Substitutions in an antibody Fv against a Crenothrix polyspora DUF302 protein

The starting design is an antibody Fv, modelled against a DUF302 domain-containing protein from Crenothrix polyspora. Nothing here is measured: every structure and every effect on binding is a model's prediction.

Target: MLKFRCFPAVSLILLAATTSVSATTLMRKSTVPGFVMQEFSLYTTCTLDDKGIVTTTNQLNGLISSKAASVHVSVESLKDAITEAALGIIKKPALQIADMPVTTYVAYQKLDDVRLKRVFLYEDNGNQDNSTYNESSKALMLRNFMDALCK

Starting design: VH: EVQLVESGGALVQPGRSLRLSCAASGFTFSNSVMHWVRQAPGKGLEWVSGINRSGSKTGYADSVKGRFTISRDNAKNSLYLQVNSLRAEDTALYYCVKAANIPGTGNGGNGPFDYWGQGTLVTVSS VL: DIVMTQFPLSLPVTPGEPASISCRSSQSLDHGGLEIQLDWYLQKPGQSPQLLIYLVNQLASGVPDRFSGSGSGTDFTLKISRVEAEDVGVYYCMQSRGPPTFGQGTRLEIK

In silico complex, binder last:
């Protein structure tokens, strides 16, 4: 029998090995370095999938740690908001600051079994005056929702 | 219209040096990560080198490390590749390449490559 | 370095028929929850390469929707639902999770 003493996250992966339907990522928040010719860098990601699973991953110099949690969300309401955000106009700053770490929020709209539309929501480098953003009010709502879920 | 125009390719003997140049226009050059990609005659594509927006960080393929130096002059909208100690296997068409400025890719400019020049031919023959 | 391997290397097709090109990486490109950095390029005869697809499945500007991309982990596929004469050329996959590396190319030709 499996022992669940120290490493329960590995057991979840083994127990969930099904062939029926793969989870689809709905939203992603990422913080990554600005120039990545170096393979080992500090970065973090947080994803929400259509099964209500939030996964946070940190990588430092090739060492990966991740945690997953189930959250109670209305997936259909999120999909509706993503569809509206997909129509948003993207506004860029007049001057981009080069080569700095950035935090980026994206969502995904499933168009059919094989196509996934990437929906840009927001990006900054720690300076909100120099941000790129989607003008849809739903894009702001989705960003704030991700911040609540990811901490 | 984005344009990338390479120059400086020549026929040279092994062990010689060349300086390749790329003149950029139609976009804000200082906001773009730039690369060199080469293609030997009748062969596939090989990434050679990349440089960040400010020019403060560079990367090189192992096959050219120590022999090639990438640089840029943002005031002149120009990208350069100094190619030293040339070998027969360096014979190729050298492309100046712009990394796409796609929000949220997170790769720091390793790609994708949305604009390519026409290439400048370097031939190394004894 | 991450080695990219394409199959087939030569792909003769009949116009109007579908085509499929495979690309395999020596290491998983799905790393740490980041978006997968896998692109496709087309080099038409006598031309410089052009971007077709980025981030596995996102069409570049101006690329018709008969092109699609899919894949994860180490296995990626470019599909053309109905091949046209203008699709002739050499197709390259490229990873950019680390220093960029290309597949060896797939030559698509009209029978």
């Amino acid at each position: 029998m499996l022992k669940f003493r120290c490493f329960p996250a590995v057991s979840l992966i083994l127990l969930a090995a099904t062939t029926s339907v793969s989870a689809t990522t709905l939203m992603r928040k990422s913080t990554v370095p600005g120039f990545v010719m170096q393979e080992f860098s500090l970065y973090t990601t947080c994803t929400l999938d259509d099964k209500g699973i939030v996964t946070t991953t940190n990588q430092l110099n090739g060492l990966i740690s991740s945690k997953a949690a189930s959250v109670h969300v209305s997936v259909e309401s999120l999909k509706d908001a993503i569809t509206e955000a997909a129509l948003g106009i993207i506004k860029k700053p007049a001057l981009q600051i080069a080569d700095m770490p950035v935090t980026t929020y994206v969502a995904y709209q499933k168009l059919d079994d094989v196509r996934l539309k990437r929906v840009f929501l927001y990006e900054d480098n720690g300076n909100q005056d120099n941000s790129t953003y989607n003008e849809s009010s739903k894009a702001l709502m989705l960003r704030n929702f991700m911040d609540a879920l990811c901490k | 219209e984005v344009q990338l125009v390479e120059s400086g390719g020549a026929l040279v003997q092994p062990g010689r040096s060349l300086r390749l140049s790329c003149a950029a226009s139609g976009f804000t050059f200082s906001n773009s990560v730039m690369h060199w990609v080469r293609q030997a005659p009748g062969k596939g594509l090989e990434w050679v080198s990349g440089i960040n927006r400010s020019g403060s960080k560079t990367g090189y393929a192992d096959s050219v490390k120590g022999r090639f130096t990438i640089s840029r002059d943002n005031a002149k909208n120009s990208l350069y590749l100094q190619v030293n100690s040339l070998r027969a296997e360096d014979t190729a068409l050298y492309y100046c390449v712009k990394a796409a400025n796609i929000p949220g890719t997170g790769n720091g400019g390793n790609g994708p490559f949305d604009y390519w020049g026409q290439g400048t031919l370097v031939t190394v023959s004894s | 370095d991450i080695v990219m391997t394409q199959f087939p290397l030569s792909l003769p097709v009949t116009p109007g028929e579908p085509a499929s090109i495979s690309c395999r990486s020596s290491q998983s490109l799905d790393h740490g929850g980041l978006e997968i950095q896998l692109d496709w390029y087309l080099q038409k005869p006598g031309q410089s390469p052009q971007l077709l697809i980025y981030l596995v499945n996102q069409l570049a500007s101006g690329v018709p929707d008969r092109f699609s991309g899919s894949g994860s982990g180490t296995d990626f596929t470019l599909k053309i639902s109905r091949v046209e004469a203008e699709d002739v050329g050499v197709y390259y996959c490229m990873q950019s999770r680390g220093p960029p590396t290309f597949g060896q190319g797939t030559r698509l030709e009209i029978k």

Residues are numbered sequentially along each chain, not by an antibody scheme. The light chain sits on the target's strands, with CDR-L1 against R28, Y43, T45, Q59, Y108 and R118, and CDR-L2 against L116 and R118. The heavy chain meets the target loops carrying F35 to M37 and A98 to D99, while its CDR-H3 also reaches strand residues R118, F120 and E123. Each mutant is made from, and compared with, the best design so far, called the working design.

1. Light-chain E35D shortens an acidic side chain in CDR-L1. E35 packs against target R28 and R118, forms a salt bridge with R118 and hydrogen-bonds to Y108. In simulations of the complex, the mutant is predicted to bind less favorably than the working design. D35 keeps the hydrogen bond and pairs with both arginines, but no longer packs against them. Elsewhere, light-chain H31 gains contact with target Y43 and heavy-chain N110 loses contact with M37. Charge alone seems insufficient, and glutamate's extra methylene probably improves the fit.

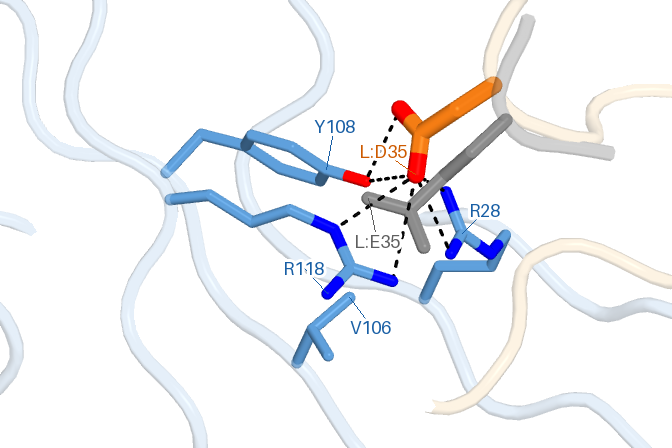
Light-chain E35D beside target R28, Y108 and R118, with the old side chain gray, the new one orange and target residues blue. Dashes in these pictures mark polar contacts in a single prediction; the text follows the consensus of the predictions, so the two can differ.

2. Light-chain G33Y adds a ring to CDR-L1, where G33 makes a backbone hydrogen bond to target R28. Swap in tyrosine and the Fv ends up a weaker predicted binder. Y33 keeps that bond, adds a backbone bond to target T45 and packs on T57 and I64. However, light-chain G32 and L34 both lose their hold on T45. Seating the ring near T57 seems to disturb the loop more than the new packing repays.

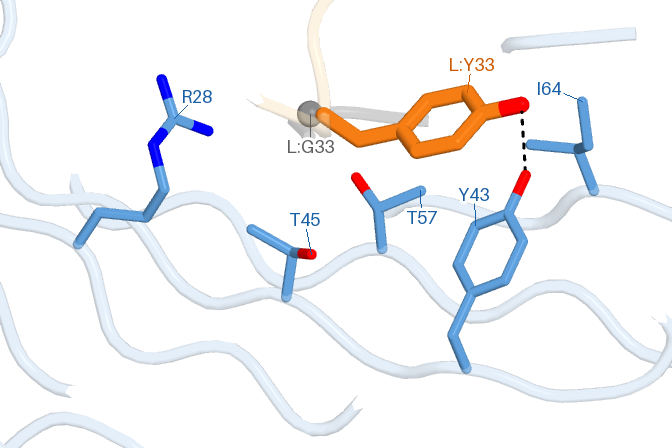
Light-chain G33Y with target R28, Y43, T45, T57 and I64.

3. Heavy-chain S54N alters a CDR-H2 residue whose backbone hydrogen-bonds to target D99. For predicted binding, the substitution is inconsequential, and the working design stays. N54 only grazes D99, so the bond appears dispensable, perhaps because heavy-chain N52 and R53 also engage that aspartate.

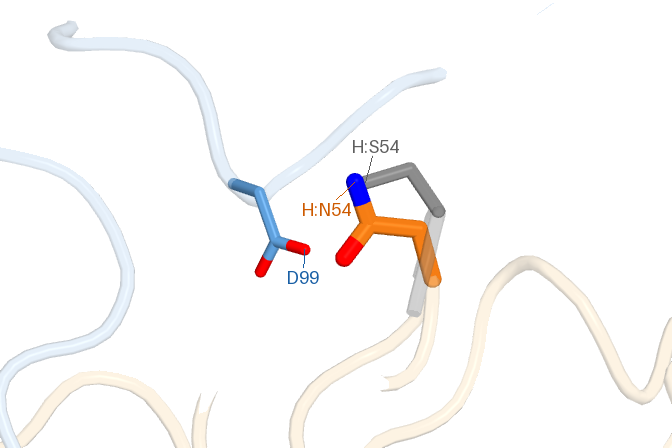
Heavy-chain S54N next to target D99.

4. Heavy-chain G104W places the largest side chain in CDR-H3, where G104 makes a backbone hydrogen bond to target E123. With tryptophan, the modelled Fv appears to bind far less tightly. No reliable pose emerges, so the new contacts are unknown. The loop may lie too close to the strands to admit an indole, or may need a backbone shape that favors glycine.

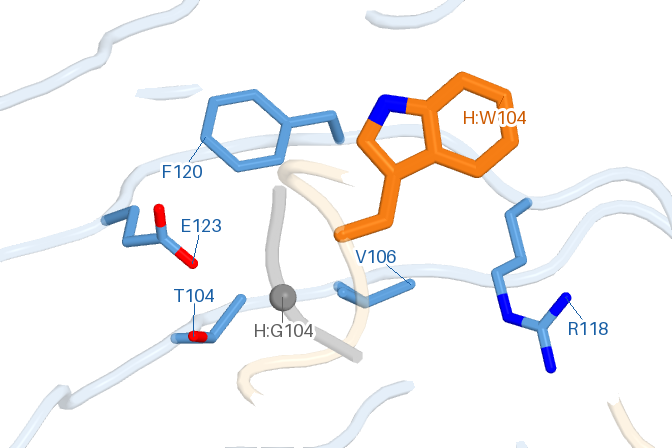
Heavy-chain G104W with target T104, V106, R118, F120 and E123.

5. Light-chain L34R puts a charge in place of a CDR-L1 leucine that packs on target Y43 and T45. The mutant is computed to bind about as favorably as the working design and is not carried forward. R34 keeps the Y43 contact but lets go of T45. Its flexible aliphatic stem can plausibly stand in for leucine against the ring.

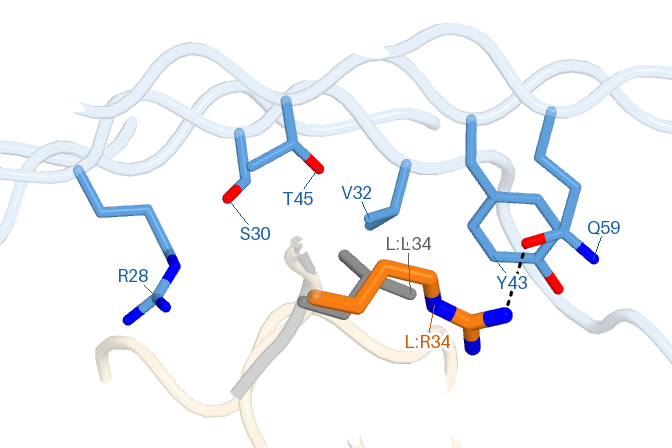
Light-chain L34R with target R28, S30, V32, Y43, T45 and Q59.

6. Light-chain G33L puts a branched hydrophobic side chain on the glycine whose backbone bonds to target R28. The swap yields a much weaker binder in the model. L33 makes backbone bonds to target R28 and T45 and packs on Y43, T57 and Q59, while light-chain G32 and L34 again lose T45. As with tyrosine, hydrophobic bulk directed toward T57 seems to unsettle the neighboring residues.

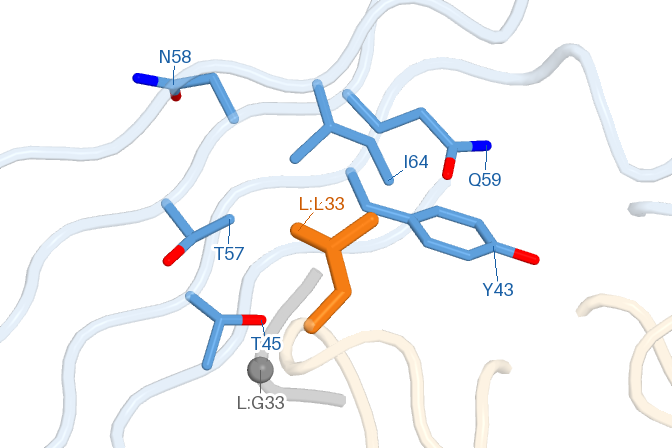
Light-chain G33L with target Y43, T45, T57, N58, Q59 and I64.

7. Light-chain L34W enlarges the residue resting on target Y43 and T45. The substitution is harmful to computed binding. W34 keeps both contacts and adds target V32, so the contacts do not explain the loss. Since arginine is tolerated, the difficulty may be the width and rigidity of the indole.

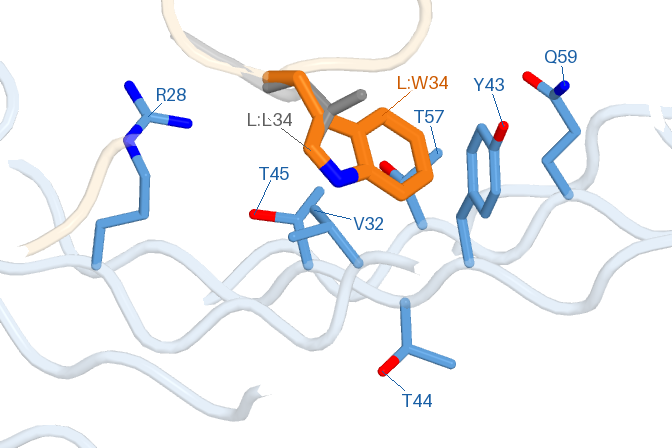
Light-chain L34W with target R28, V32, Y43, T45, T57 and Q59.

8. Light-chain Q58Y changes a CDR-L2 glutamine that hydrogen-bonds to the backbone of target L116 and R118 and packs on R118. With tyrosine, the Fv is predicted to bind far less tightly. The model cannot place this mutant with confidence. A glutamine amide can both donate to and accept from an exposed strand backbone, a pairing that a phenol ring is unlikely to reproduce.

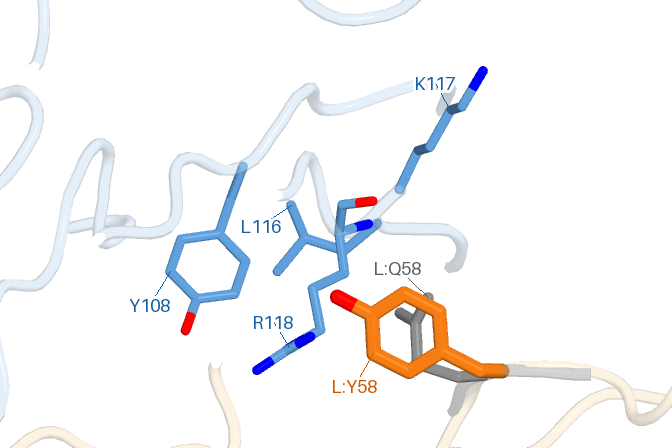
Light-chain Q58Y laid onto the earlier design's pose, with target Y108, L116, K117 and R118.

9. Heavy-chain T105I replaces a CDR-H3 threonine that only brushes target R118. In simulations, the mutant is predicted to bind more favorably, and it becomes the working design. I105 hardly touches R118 either, so direct contact does not account for the gain. The new contacts are elsewhere: light-chain H31 packs on target Y43 and light-chain R97 on E39. Isoleucine, β-branched like threonine but nonpolar, may settle CDR-H3 and adjust how the whole Fv sits.

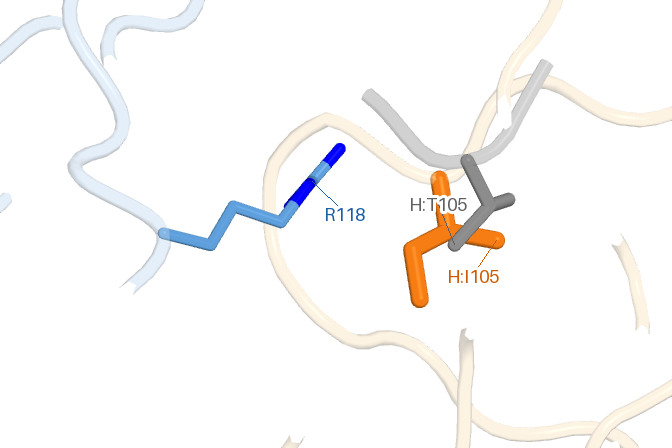
Heavy-chain T105I near target R118.

10. Heavy-chain N110R lengthens a CDR-H3 residue that, in the working design, packs on target M37 and hydrogen-bonds to its backbone. Swap in arginine and the Fv ends up a stronger predicted binder, so N110R is carried forward alongside T105I. R110 bonds to the backbone of target V36 and Q38 and packs on V36, M37 and F40. Around it, heavy-chain G108 gains a backbone-to-backbone bond with target V36, light-chain P99 packs on Q38 and light-chain H31 bonds to Q59. Arginine likely suits this loop because its guanidinium can reach backbone carbonyls while its stem lies against hydrophobic side chains.

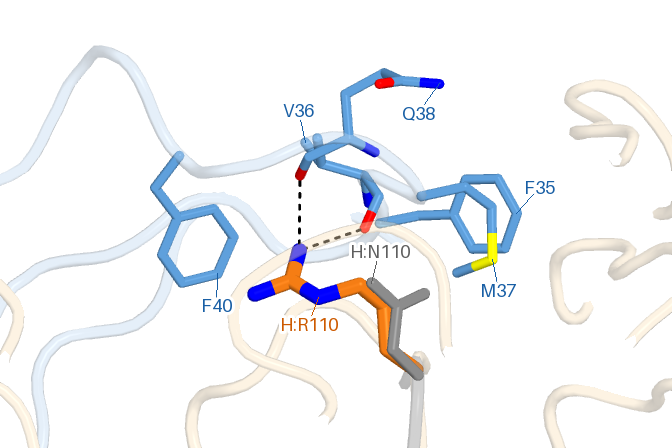
Heavy-chain N110R with target F35, V36, M37, Q38 and F40.

11. Light-chain R97K exchanges basic residues in CDR-L3, where R97 packs on target E39 and forms a salt bridge with it. The effect on modelled binding is negligible, and R97 stays. K97 preserves both interactions, while light-chain H31 trades its bond to target Q59 for one to the F40 backbone. Either long, positive side chain appears to serve.

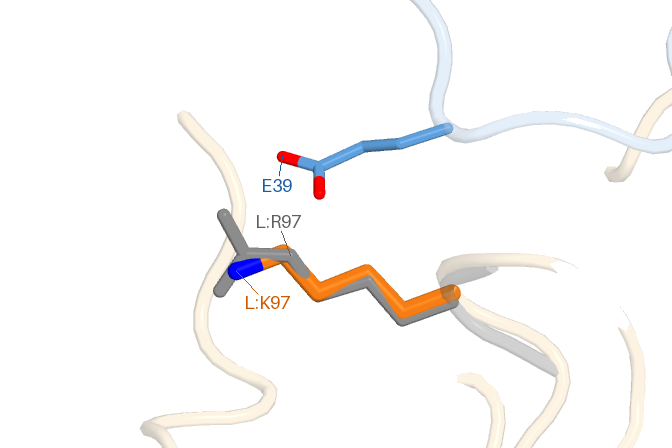
Light-chain R97K beside target E39.

12. Light-chain G33Q tries a flexible polar side chain on the glycine bonded to target R28. With glutamine, the Fv appears to bind about as tightly in the model, and the working design is unchanged. Q33 keeps the backbone bond, hydrogen-bonds to target T47 and packs on T47 and T55, at no cost to neighboring contacts. The position therefore has room for a side chain, apparently one that can turn toward these threonines instead of settling on T57.

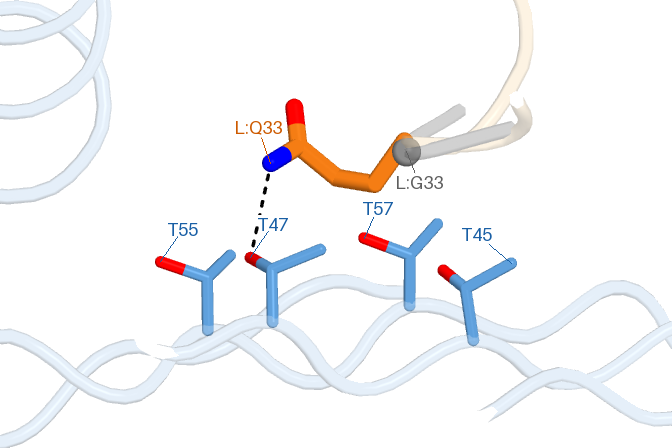
Light-chain G33Q with target T45, T47, T55 and T57.

13. Light-chain G98D adds an acid to CDR-L3, where G98 lightly touches target M37, Q38 and E39. The mutant is computed to bind less favorably than the working design. D98 packs on M37 and the pose shifts. Heavy-chain H35 moves from target M37 to F35, and heavy-chain R53 and K57 lose their packing on A98 and F35 respectively, although heavy-chain R53 and S54 gain backbone bonds to D99. A carboxylate is probably ill-suited beside a methionine and near the like charge of target E39.

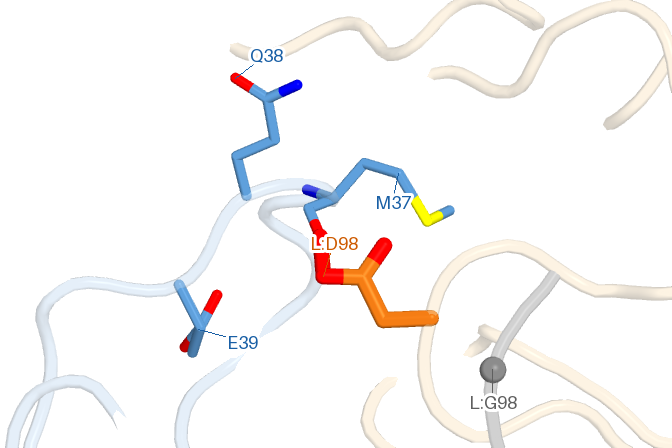
Light-chain G98D with target M37, Q38 and E39.

14. Light-chain G33Y is tried again, now alongside heavy-chain T105I and N110R, with G33 still bonded to target R28. This swap leaves a much weaker predicted binder. Y33 packs on target Y43, T57, Q59 and I64, and its backbone bonds to T45 instead of R28. Light-chain E35 gains packing on target Y108, but hydrogen bonds are lost from light-chain H31 to E39, heavy-chain G108 to V36 and heavy-chain R110 to Q38. The ring's disturbance seems to spread to the contacts that arrived with N110R, which may explain the larger penalty.

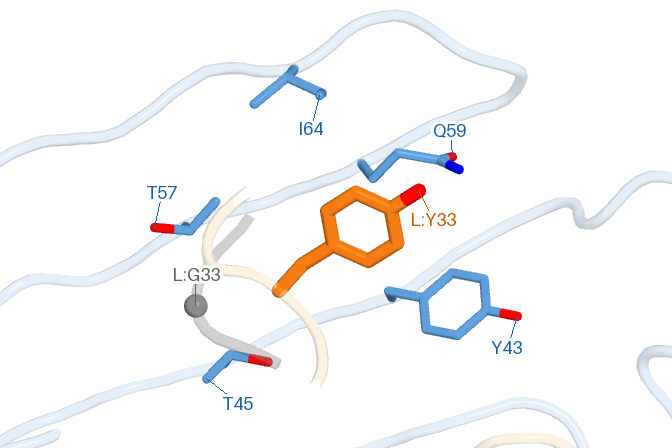
Light-chain G33Y with target Y43, T45, T57, Q59 and I64.

15. Light-chain E35A removes the carboxylate that engages target Y108 and R118, along with most of the side chain packing on R28 and R118. It is very harmful to predicted binding. A35 makes no lasting contact and the pose shifts. Heavy-chain R53 moves from target A98 to I97 and D99, while heavy-chain N52 loses its bond to D99 and heavy-chain H35 loses M37. Taken with the milder loss for aspartate, this suggests that both charge and reach help hold the Fv in place.

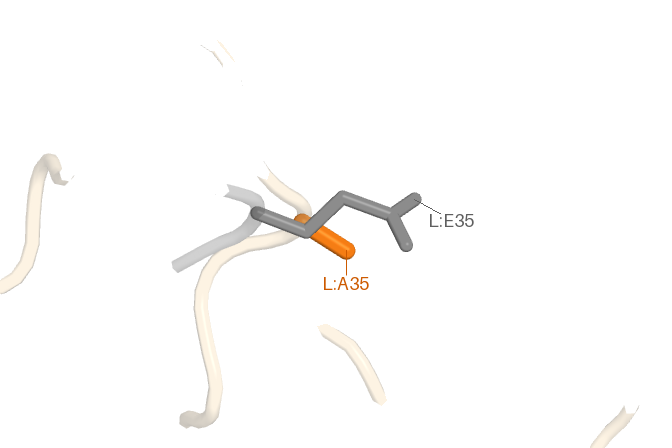
Light-chain E35A with the old binder laid onto the new pose and no target residue close enough to draw.

16. Light-chain G32F adds a ring to the CDR-L1 glycine whose backbone hydrogen-bonds to target T45. With phenylalanine, the modelled Fv appears to bind far less tightly. F32 keeps that bond and packs on target T57, Q59 and I64, while light-chain H31 loses its bond to Q59. That loss alone is an unlikely explanation, since it also occurs with R97K. More probably, this patch again accommodates hydrophobic bulk poorly.

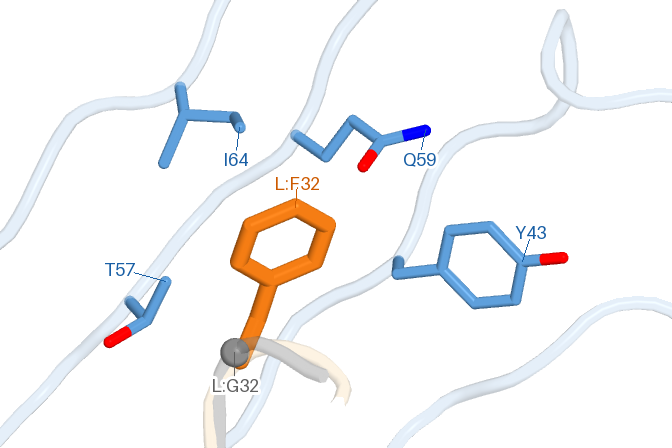
Light-chain G32F with target Y43, T57, Q59 and I64.

The best design overall carries heavy-chain T105I and N110R with an unchanged light chain. It is predicted to bind far better than the starting design, and its interface is modelled with confidence.

Final design: VH: EVQLVESGGALVQPGRSLRLSCAASGFTFSNSVMHWVRQAPGKGLEWVSGINRSGSKTGYADSVKGRFTISRDNAKNSLYLQVNSLRAEDTALYYCVKAANIPGIGNGGRGPFDYWGQGTLVTVSS VL: DIVMTQFPLSLPVTPGEPASISCRSSQSLDHGGLEIQLDWYLQKPGQSPQLLIYLVNQLASGVPDRFSGSGSGTDFTLKISRVEAEDVGVYYCMQSRGPPTFGQGTRLEIK

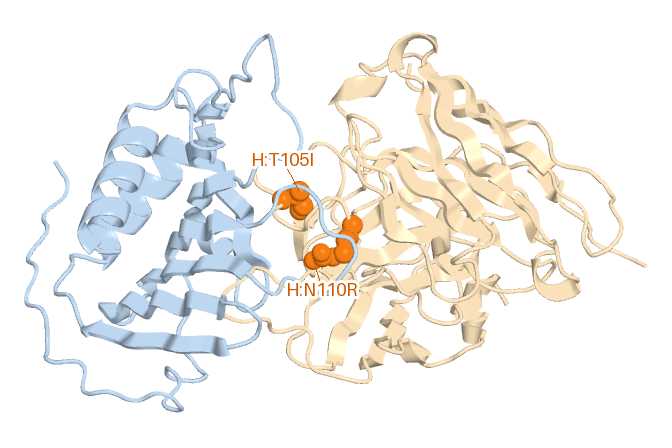
The final complex, with the target pale blue, the binder pale orange and the side chains that differ from the start as orange spheres.

On the target's strands, the predictions favor a precise polar fit: glutamate at light-chain 35 against target R28, Y108 and R118, glutamine at light-chain 58 along the L116 and R118 backbone, and glycine at heavy-chain 104 beside E123. At the target loop from V36 to F40, they favor arginine at heavy-chain 110 for both hydrogen bonding and packing, and accept arginine or lysine at light-chain 97 opposite E39. Isoleucine is preferred to threonine at heavy-chain 105, probably for indirect reasons. Heavy-chain N54 and light-chain Q33 and R34 are each tolerated without gain.

The predictions argue against shortening light-chain E35, an acid at light-chain 98, and large rings at heavy-chain 104 or light-chain 34 and 58. They consistently disfavor bulky hydrophobic residues at light-chain 32 and 33, where added packing around target T57 comes with weaker computed binding each time.